# Mutating a minibinder against an Actinomycetes tautomerase

Target, a tautomerase enzyme from Actinomycetes: MPMIDLYIPEGALSPEAERDLAERITTLMLKAEGAWPADEDVLAGSWALVHHTQIYAGGAPAAEPRYRVDAFAPQGLITEAVLDAEGPDHPRDPSRVFVFPLEIPERRWGWGGRLIGLEDVLTIVTGDAEQARETARERLAGLGR

Starting minibinder: SYRRAALDFNIAKIDKKKGKVNKEAFISVLEAAEFQGLLTEKQVKELRKEYEKHPNDGKKLAKLIYEAIKS

A model of the two together, with the target as the first chain:
């Protein structure tokens, strides 16, 4: 699922740097789902939510910017993307970035008023709901899921 | 899981591709499978070689990916 939450301290990034970061992390997440290069429909369904926040570290206002990213992509690449967007205004310090690669269990994704799972995805690709149902059952059973 | 379903969706697009499979899209699927723990680095390297042998055969490429995942 291409859903990204970026938690950026208010004013920490220029608007241009923030836009570039959101685009870069969207690309990283689509690659981590095997969906790159992405077509227009995949891009339209790939959302990045930008949250401007105040961050406390150790119970006090953070002296240096701290970032949190919830995205299913390699944490090292996300961390690099954040530090690149921050630029030279602060020492390059990966410890100021938290990354949480979130997992969504089968049929825990609601879209279009329905819960979505492997069967629904395969129906979209194949156009054959009965075959998609049989294939999904087989793959989920084979994985003990 | 949704992440596995997304991967399966993109493997299915390779399976149905007529003509040359986009190399970047094929690599993306392999790296996603590796990131999800379904393929080893060695298997990814082997599958990249298979692409060079069969770049216009999406059905065969998708089959090879699934065989590697099962192994």
């Amino acid at each position: 699922m291409p859903m990204i939450d970026l938690y950026i301290p208010e004013g920490a990034l220029s608007p241009e740097a923030e836009r570039d970061l959101a685009e870069r992390i969207t690309t990283l997440m689509l690659k981590a789902e095997g969906a790159w290069p992405a077509d227009e429909d995949v891009l339209a369904g790939s959302w990045a939510l930008v949250h401007h926040t105040q961050i406390y570290a150790g119970g006090a206002p953070a002296a240096e910017p701290r970032y949190r990213v919830d995205a299913f992509a390699p944490q090292g690449l996300i961390t690099e993307a954040v530090l690149d967007a921050e630029g030279p205004d602060h020492p390059r310090d990966p410890s100021r970035v938290f990354v949480f690669p979130l997992e969504i269990p089968e049929r825990r994704w609601g879209w279009g008023g329905r819960l979505i799972g492997l069967e629904d995805v395969l129906t979209i690709v194949t156009g054959d709901a009965e075959q998609a149902r049989e294939t999904a059952r087989e793959r989920l059973a084979g994985l003990g899921r | 899981s949704y992440r596995r379903a997304a991967l399966d969706f993109n493997i299915a697009k390779i399976d149905k591709k007529k003509g040359k499979v986009n190399k970047e899209a094929f690599i993306s699927v392999l790296e996603a499978a590796e990131f999800q723990g379904l393929l080893t680095e060695k298997q990814v390297k082997e599958l990249r070689k298979e692409y060079e042998k069969h770049p216009n055969d999406g059905k065969k490429l998708a089959k090879l990916i699934y065989e590697a995942i099962k192994s």

All structures and binding outcomes below come from computation, and none has been measured.

## Design 1: Y2W

Y2W, in the binder's first helix, is predicted to be deleterious. Tryptophan offers a larger aromatic surface than tyrosine, but neither this design nor the start can be placed reliably on the target, so no contact explains the loss. The starting sequence is retained.

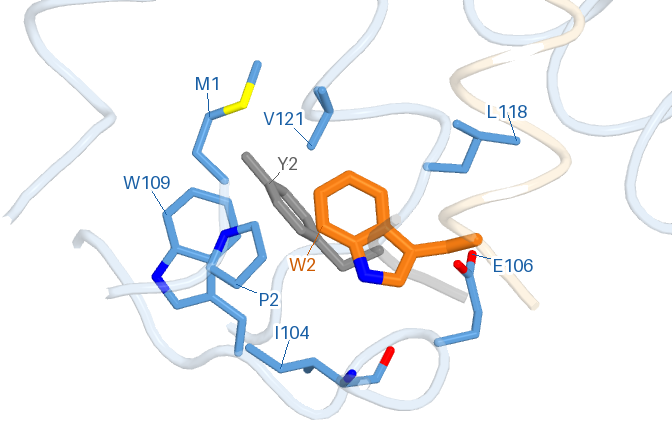
Y2W near target M1, P2, I104 and W109, with the old side chain gray, the new one orange and target residues blue. In every panel, a dashed line is a polar contact in that particular model; some don't hold up in repeat predictions, and the text doesn't count them.

## Design 2: Y2T/F35Y

With Y2T/F35Y, predicted binding is reduced relative to the start. The pair removes an aromatic ring from helix 1 and adds a hydroxyl to one in helix 2. The binder's position remains uncertain, and the two effects cannot be separated. Neither mutation is kept.

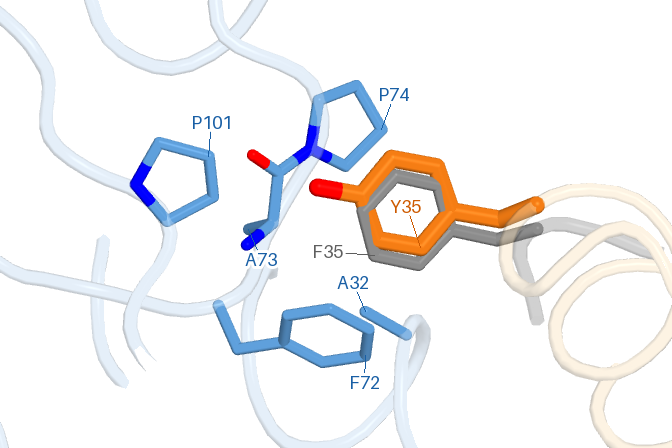
F35Y near target A32, F72, A73 and P74.

## Design 3: A32I

A32I is predicted to be deleterious. It replaces a methyl group in helix 2 with a bulkier, β-branched side chain that is less favorable in helices. With no dependable model of the complex, the cause stays open, and the binder keeps alanine.

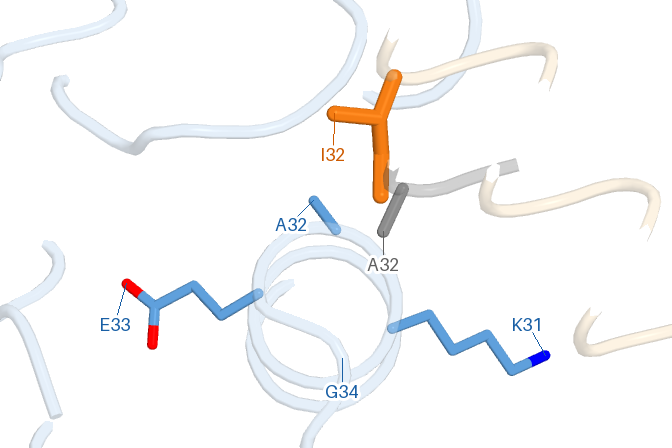
A32I beside target K31, A32, E33 and G34.

## Design 4: R3E/F9L

R3E/F9L leaves predicted binding essentially unchanged. Both mutations lie in helix 1, one reversing a charge and the other exchanging an aromatic side chain for an aliphatic one. The binder still has no settled placement, so this says little about either position. The start remains the best design so far.

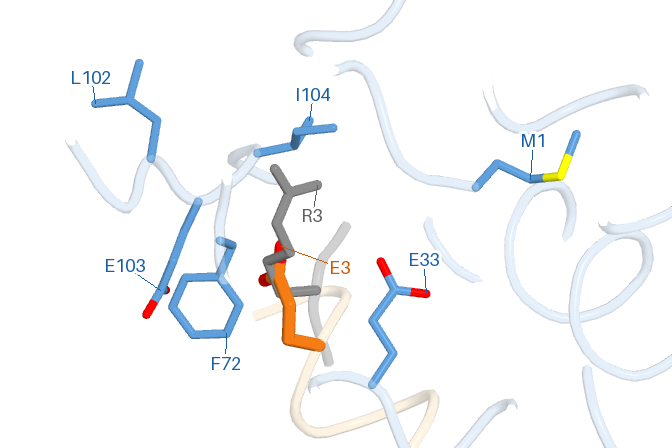
R3E near target M1, E33, F72 and E103.

## Design 5: Y2F

Predicted binding is reduced by Y2F, which removes only the tyrosine hydroxyl. There is again no reliable interface in which to look for a lost hydrogen bond or another cause. Tyrosine stays.

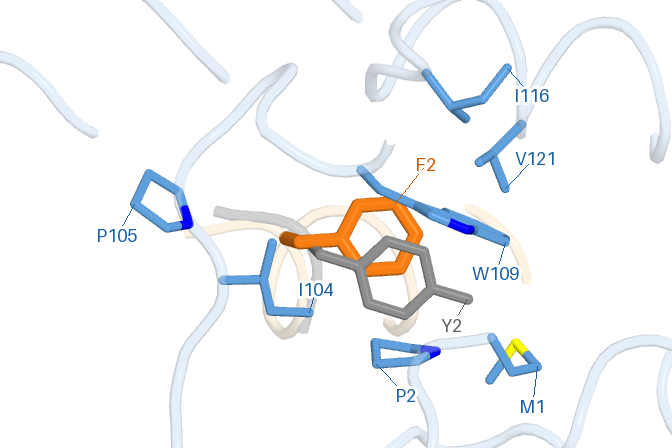
Y2F near target M1, P2, I104 and W109.

## Design 6: S28N

S28N, in helix 2, is predicted to be strongly beneficial, and the binder now takes up a well-defined position. Its N28 hydrogen-bonds to the backbone of target K31, A35 and W36, and rests against K31, G34 and W36.

This stretch of the target runs from the end of a helix into a loop, where backbone groups are often free to accept partners. Asparagine reaches farther than serine, and its amide carries both a donor and an acceptor, which probably lets it anchor the binder here. S28N is carried forward.

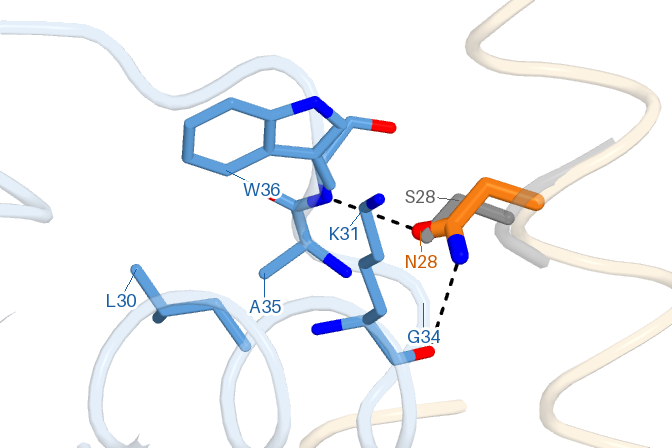
S28N beside target K31, G34, A35 and W36.

## Design 7: A5G/L7E

Against the S28N design, A5G/L7E greatly reduces predicted binding. In helix 1, the binder's A5 sits against target L118, which glycine only grazes. Position 7 has marginal contact with target E33 as either leucine or glutamate. Binder D8 gains contact with target R139, but binder A6 and V29 lose target E33 and G34, respectively.

Glycine removes a methyl group and may loosen the helix, while glutamate brings like charges near each other. Either could be responsible, and both are discarded.

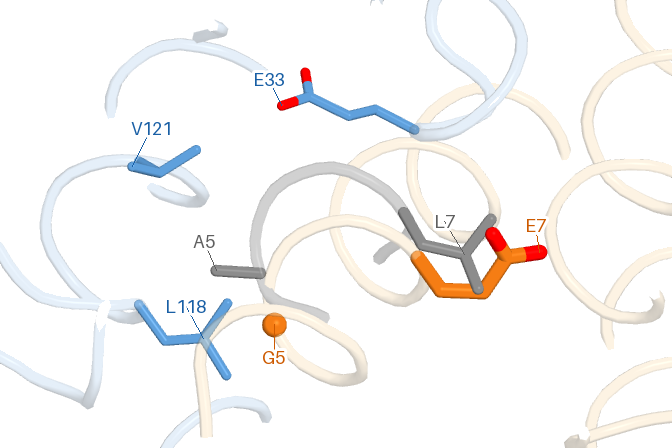
A5G/L7E near target E33, L118 and V121.

## Design 8: A32K

A32K is predicted to be strongly deleterious. The binder's A32 nestles against the target's A32 and E33, whereas with lysine the complex can no longer be modelled reliably. A positive charge might seem to suit target E33, but a long side chain probably does not fit. The earlier result with isoleucine is also consistent with a preference for something small, and alanine is retained.

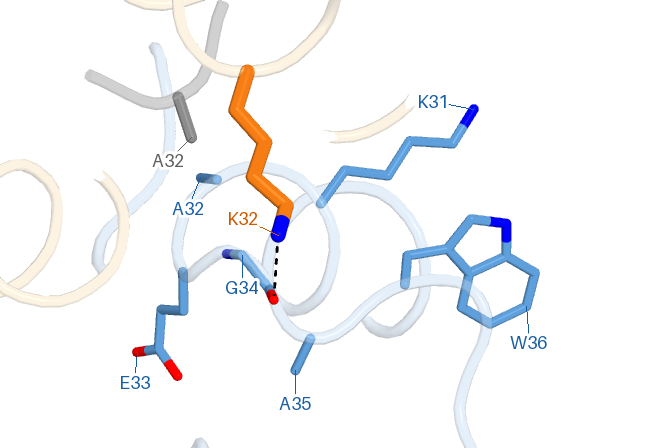
A32K beside target K31, A32, E33 and G34.

## Design 9: F35Y

Predicted binding is improved by F35Y in the S28N background. In helix 2, the binder's F35 lies against target A32, F72, A73 and P74. Tyrosine preserves those contacts and adds a hydrogen bond to the backbone of target A73.

The ring suits this nonpolar patch, and the hydroxyl's new backbone partner likely explains the gain. Design 2 contained the same mutation, but coupled to Y2T and without N28, so it did not show the effect of F35Y alone. S28N/F35Y becomes the best design so far.

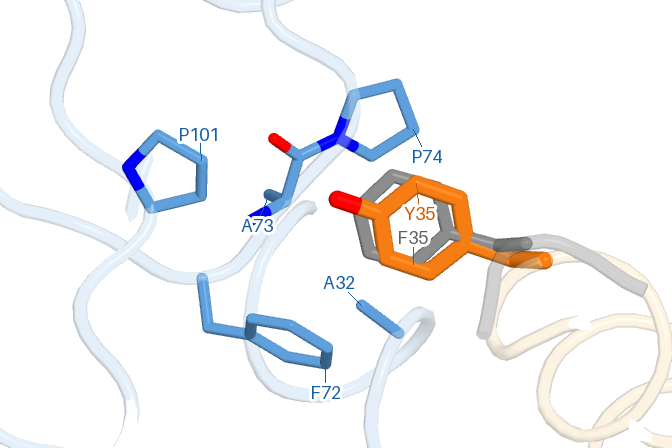
F35Y against target A32, F72, A73 and P74.

## Design 10: E24Y

E24Y brings a large reduction in predicted binding. The binder's E24, in helix 2, touches target P37, and with tyrosine the binder loses its defined placement. Aromatic rings often stack well on proline, but this one may be too bulky for the site. The lone original contact does not explain so large an effect. Glutamate stays.

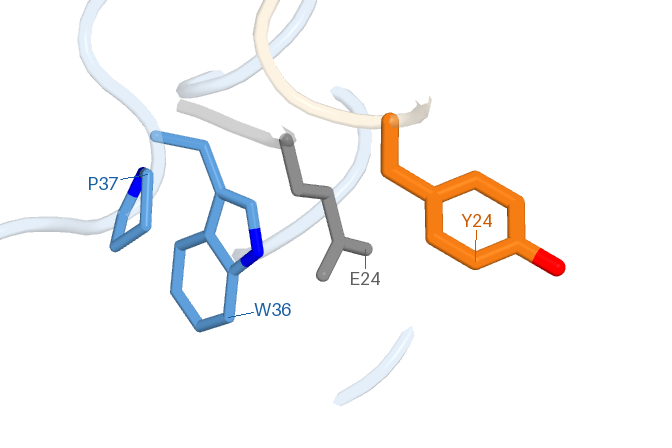
E24Y near target W36 and P37.

## Design 11: F9R/Y35F

F9R/Y35F is predicted to be strongly deleterious, leaving no trustworthy model of the interface. Beforehand, the binder's F9 covers target V121 and V125, and its Y35 hydrogen-bonds to the backbone of target A73.

Y35F alone would simply restore design 6, which has a defined interface, so the further damage points to F9R. A charged guanidinium group is probably a poor partner for nonpolar valines. Neither mutation is adopted.

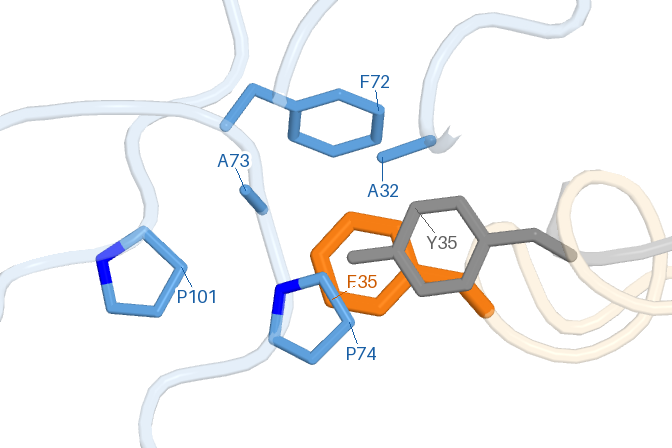
Y35F beside target A32, F72, A73 and P74.

## Design 12: R3S/D8E

R3S/D8E, in helix 1, is predicted to be beneficial. The binder's R3 lies against target F72 and E103 and hydrogen-bonds to E103 through its own backbone. Serine keeps that bond and the F72 contact, and trades the packing against E103 for a side-chain hydrogen bond. At position 8, glutamate retains aspartate's contacts with target L118 and R139, including the salt bridge to R139. Binder Y2 also gains contact with target P2.

Serine is well suited to polar bonding at the start of a helix, while glutamate has more reach and a higher helix propensity than aspartate. Either or both may account for the gain, and they are carried forward together.

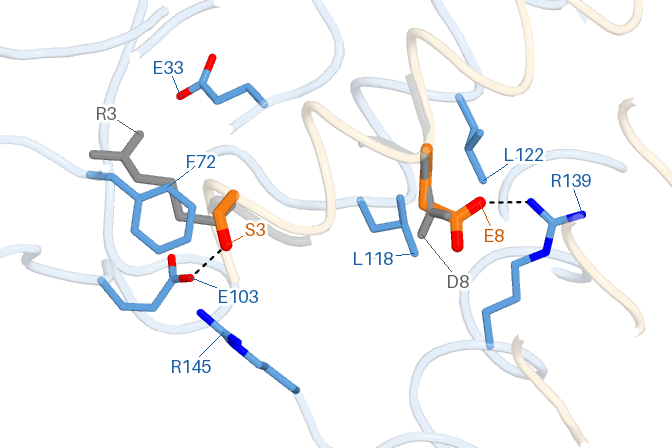
R3S/D8E near target F72, E103, L118 and R139.

## Design 13: Q36M

Predicted binding is sharply reduced by Q36M. The binder's Q36, in helix 2, touches target F72, hydrogen-bonds to the backbone of target A32, and uses its own backbone to bond to target R145. Methionine keeps only the F72 contact. Farther away, binder Y2 loses its hydrogen bond to target E103, and binder A5 and K16 lose their packing against target W109 and V125, respectively.

Methionine is similar in length to glutamine but lacks the amide. The scattered losses suggest that this group helps hold the whole binder in register, and Q36 is kept.

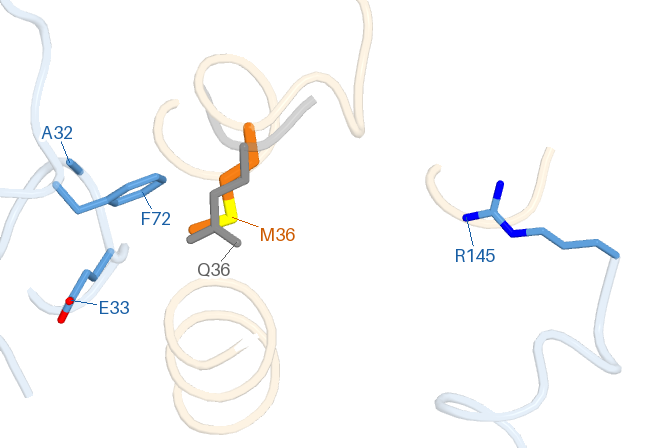
Q36M near target A32, F72 and R145.

## Design 14: Y2F

In the best design so far, Y2F is predicted to be neutral, unlike its effect on the starting sequence. The binder's Y2 contacts target M1, P2, I104 and W109, and its backbone hydrogen-bonds to target E103 and I104. Phenylalanine preserves all of this and adds contact with target E33, but gives up the hydrogen bond to the backbone of target M1.

In this background the ring and main chain seem to matter more than the hydroxyl. With no gain, tyrosine stays.

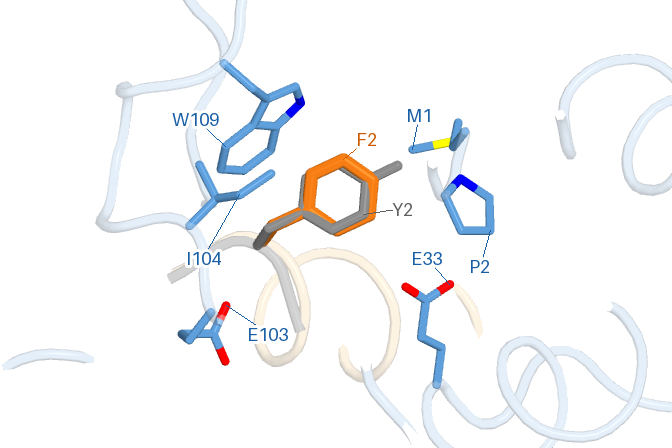
Y2F among target M1, P2, E33, I104 and W109.

## Design 15: F9M

Predicted binding is about the same with F9M. Methionine covers target V121 and V125 as phenylalanine does, although binder K16 no longer lies against V125. Set beside F9R, this suggests that the site favors a hydrophobic side chain without requiring a ring. F9 is retained.

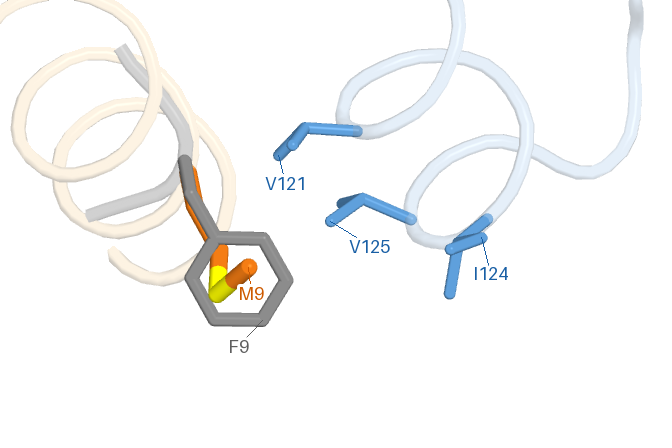
F9M against target V121, I124 and V125.

## Design 16: N28F/Y66T

N28F/Y66T is predicted to be strongly deleterious, and the binder's placement becomes uncertain. Phenylalanine cannot reproduce the hydrogen bonds from binder N28 to the backbone of target K31, A35 and W36. In helix 4, threonine is probably too short to replace Y66, which lies against target R139 and hydrogen-bonds to it.

Design 6 makes the loss of N28 a plausible cause, but Y66T may contribute too. Both mutations are dropped.

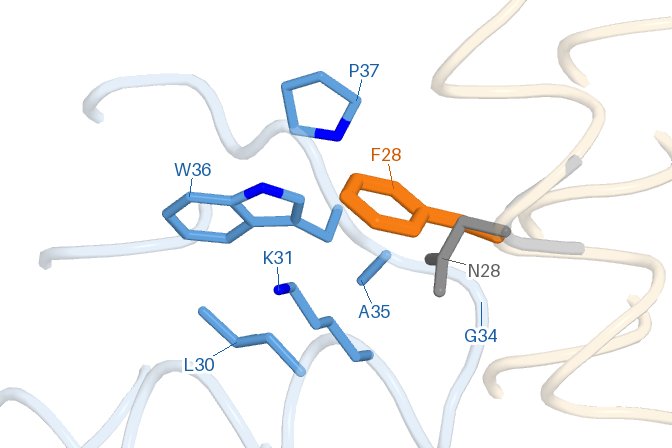
N28F, laid onto the earlier design's pose, near target K31, G34, A35 and W36.

## The final design

The best design overall is design 12, which carries R3S/D8E/S28N/F35Y. Its predicted binding is greatly improved over the start, and its interface is modelled with confidence.

Final sequence: SYSRAALEFNIAKIDKKKGKVNKEAFINVLEAAEYQGLLTEKQVKELRKEYEKHPNDGKKLAKLIYEAIKS

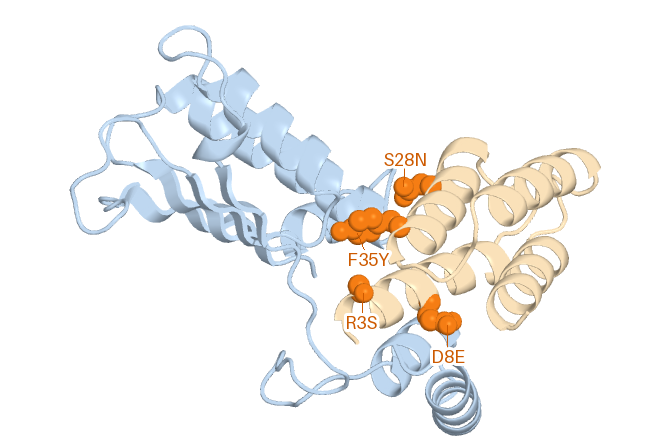
The final complex, with the target pale blue, the binder pale orange and the side chains that differ from the start as orange spheres.

## What this target wants from a binder

The predictions favor a helix 2 that hydrogen-bonds to the target's backbone. The clearest case is asparagine at binder position 28, facing target K31, A35 and W36. Glutamine at 36 bonds to target A32, and tyrosine at 35 bonds to target A73 while covering F72 and P74. Between these anchors, position 32 does best as a small alanine.

Along helix 1, the models favor an aromatic ring at position 2, against target M1, P2, I104 and W109, and a hydrophobic residue such as phenylalanine or methionine at 9, over target V121 and V125. Serine at 3 and glutamate at 8, facing target E103 and R139, are favored as a pair. Binder A5 against target L118 and binder Y66 against target R139 look worth keeping, though neither was mutated alone.

The predictions disfavor bulk at binder position 32, tyrosine at 24, arginine at 9, and nonpolar replacements for the amides at 28 and 36. They also disfavor combining glycine at 5 with glutamate at 7.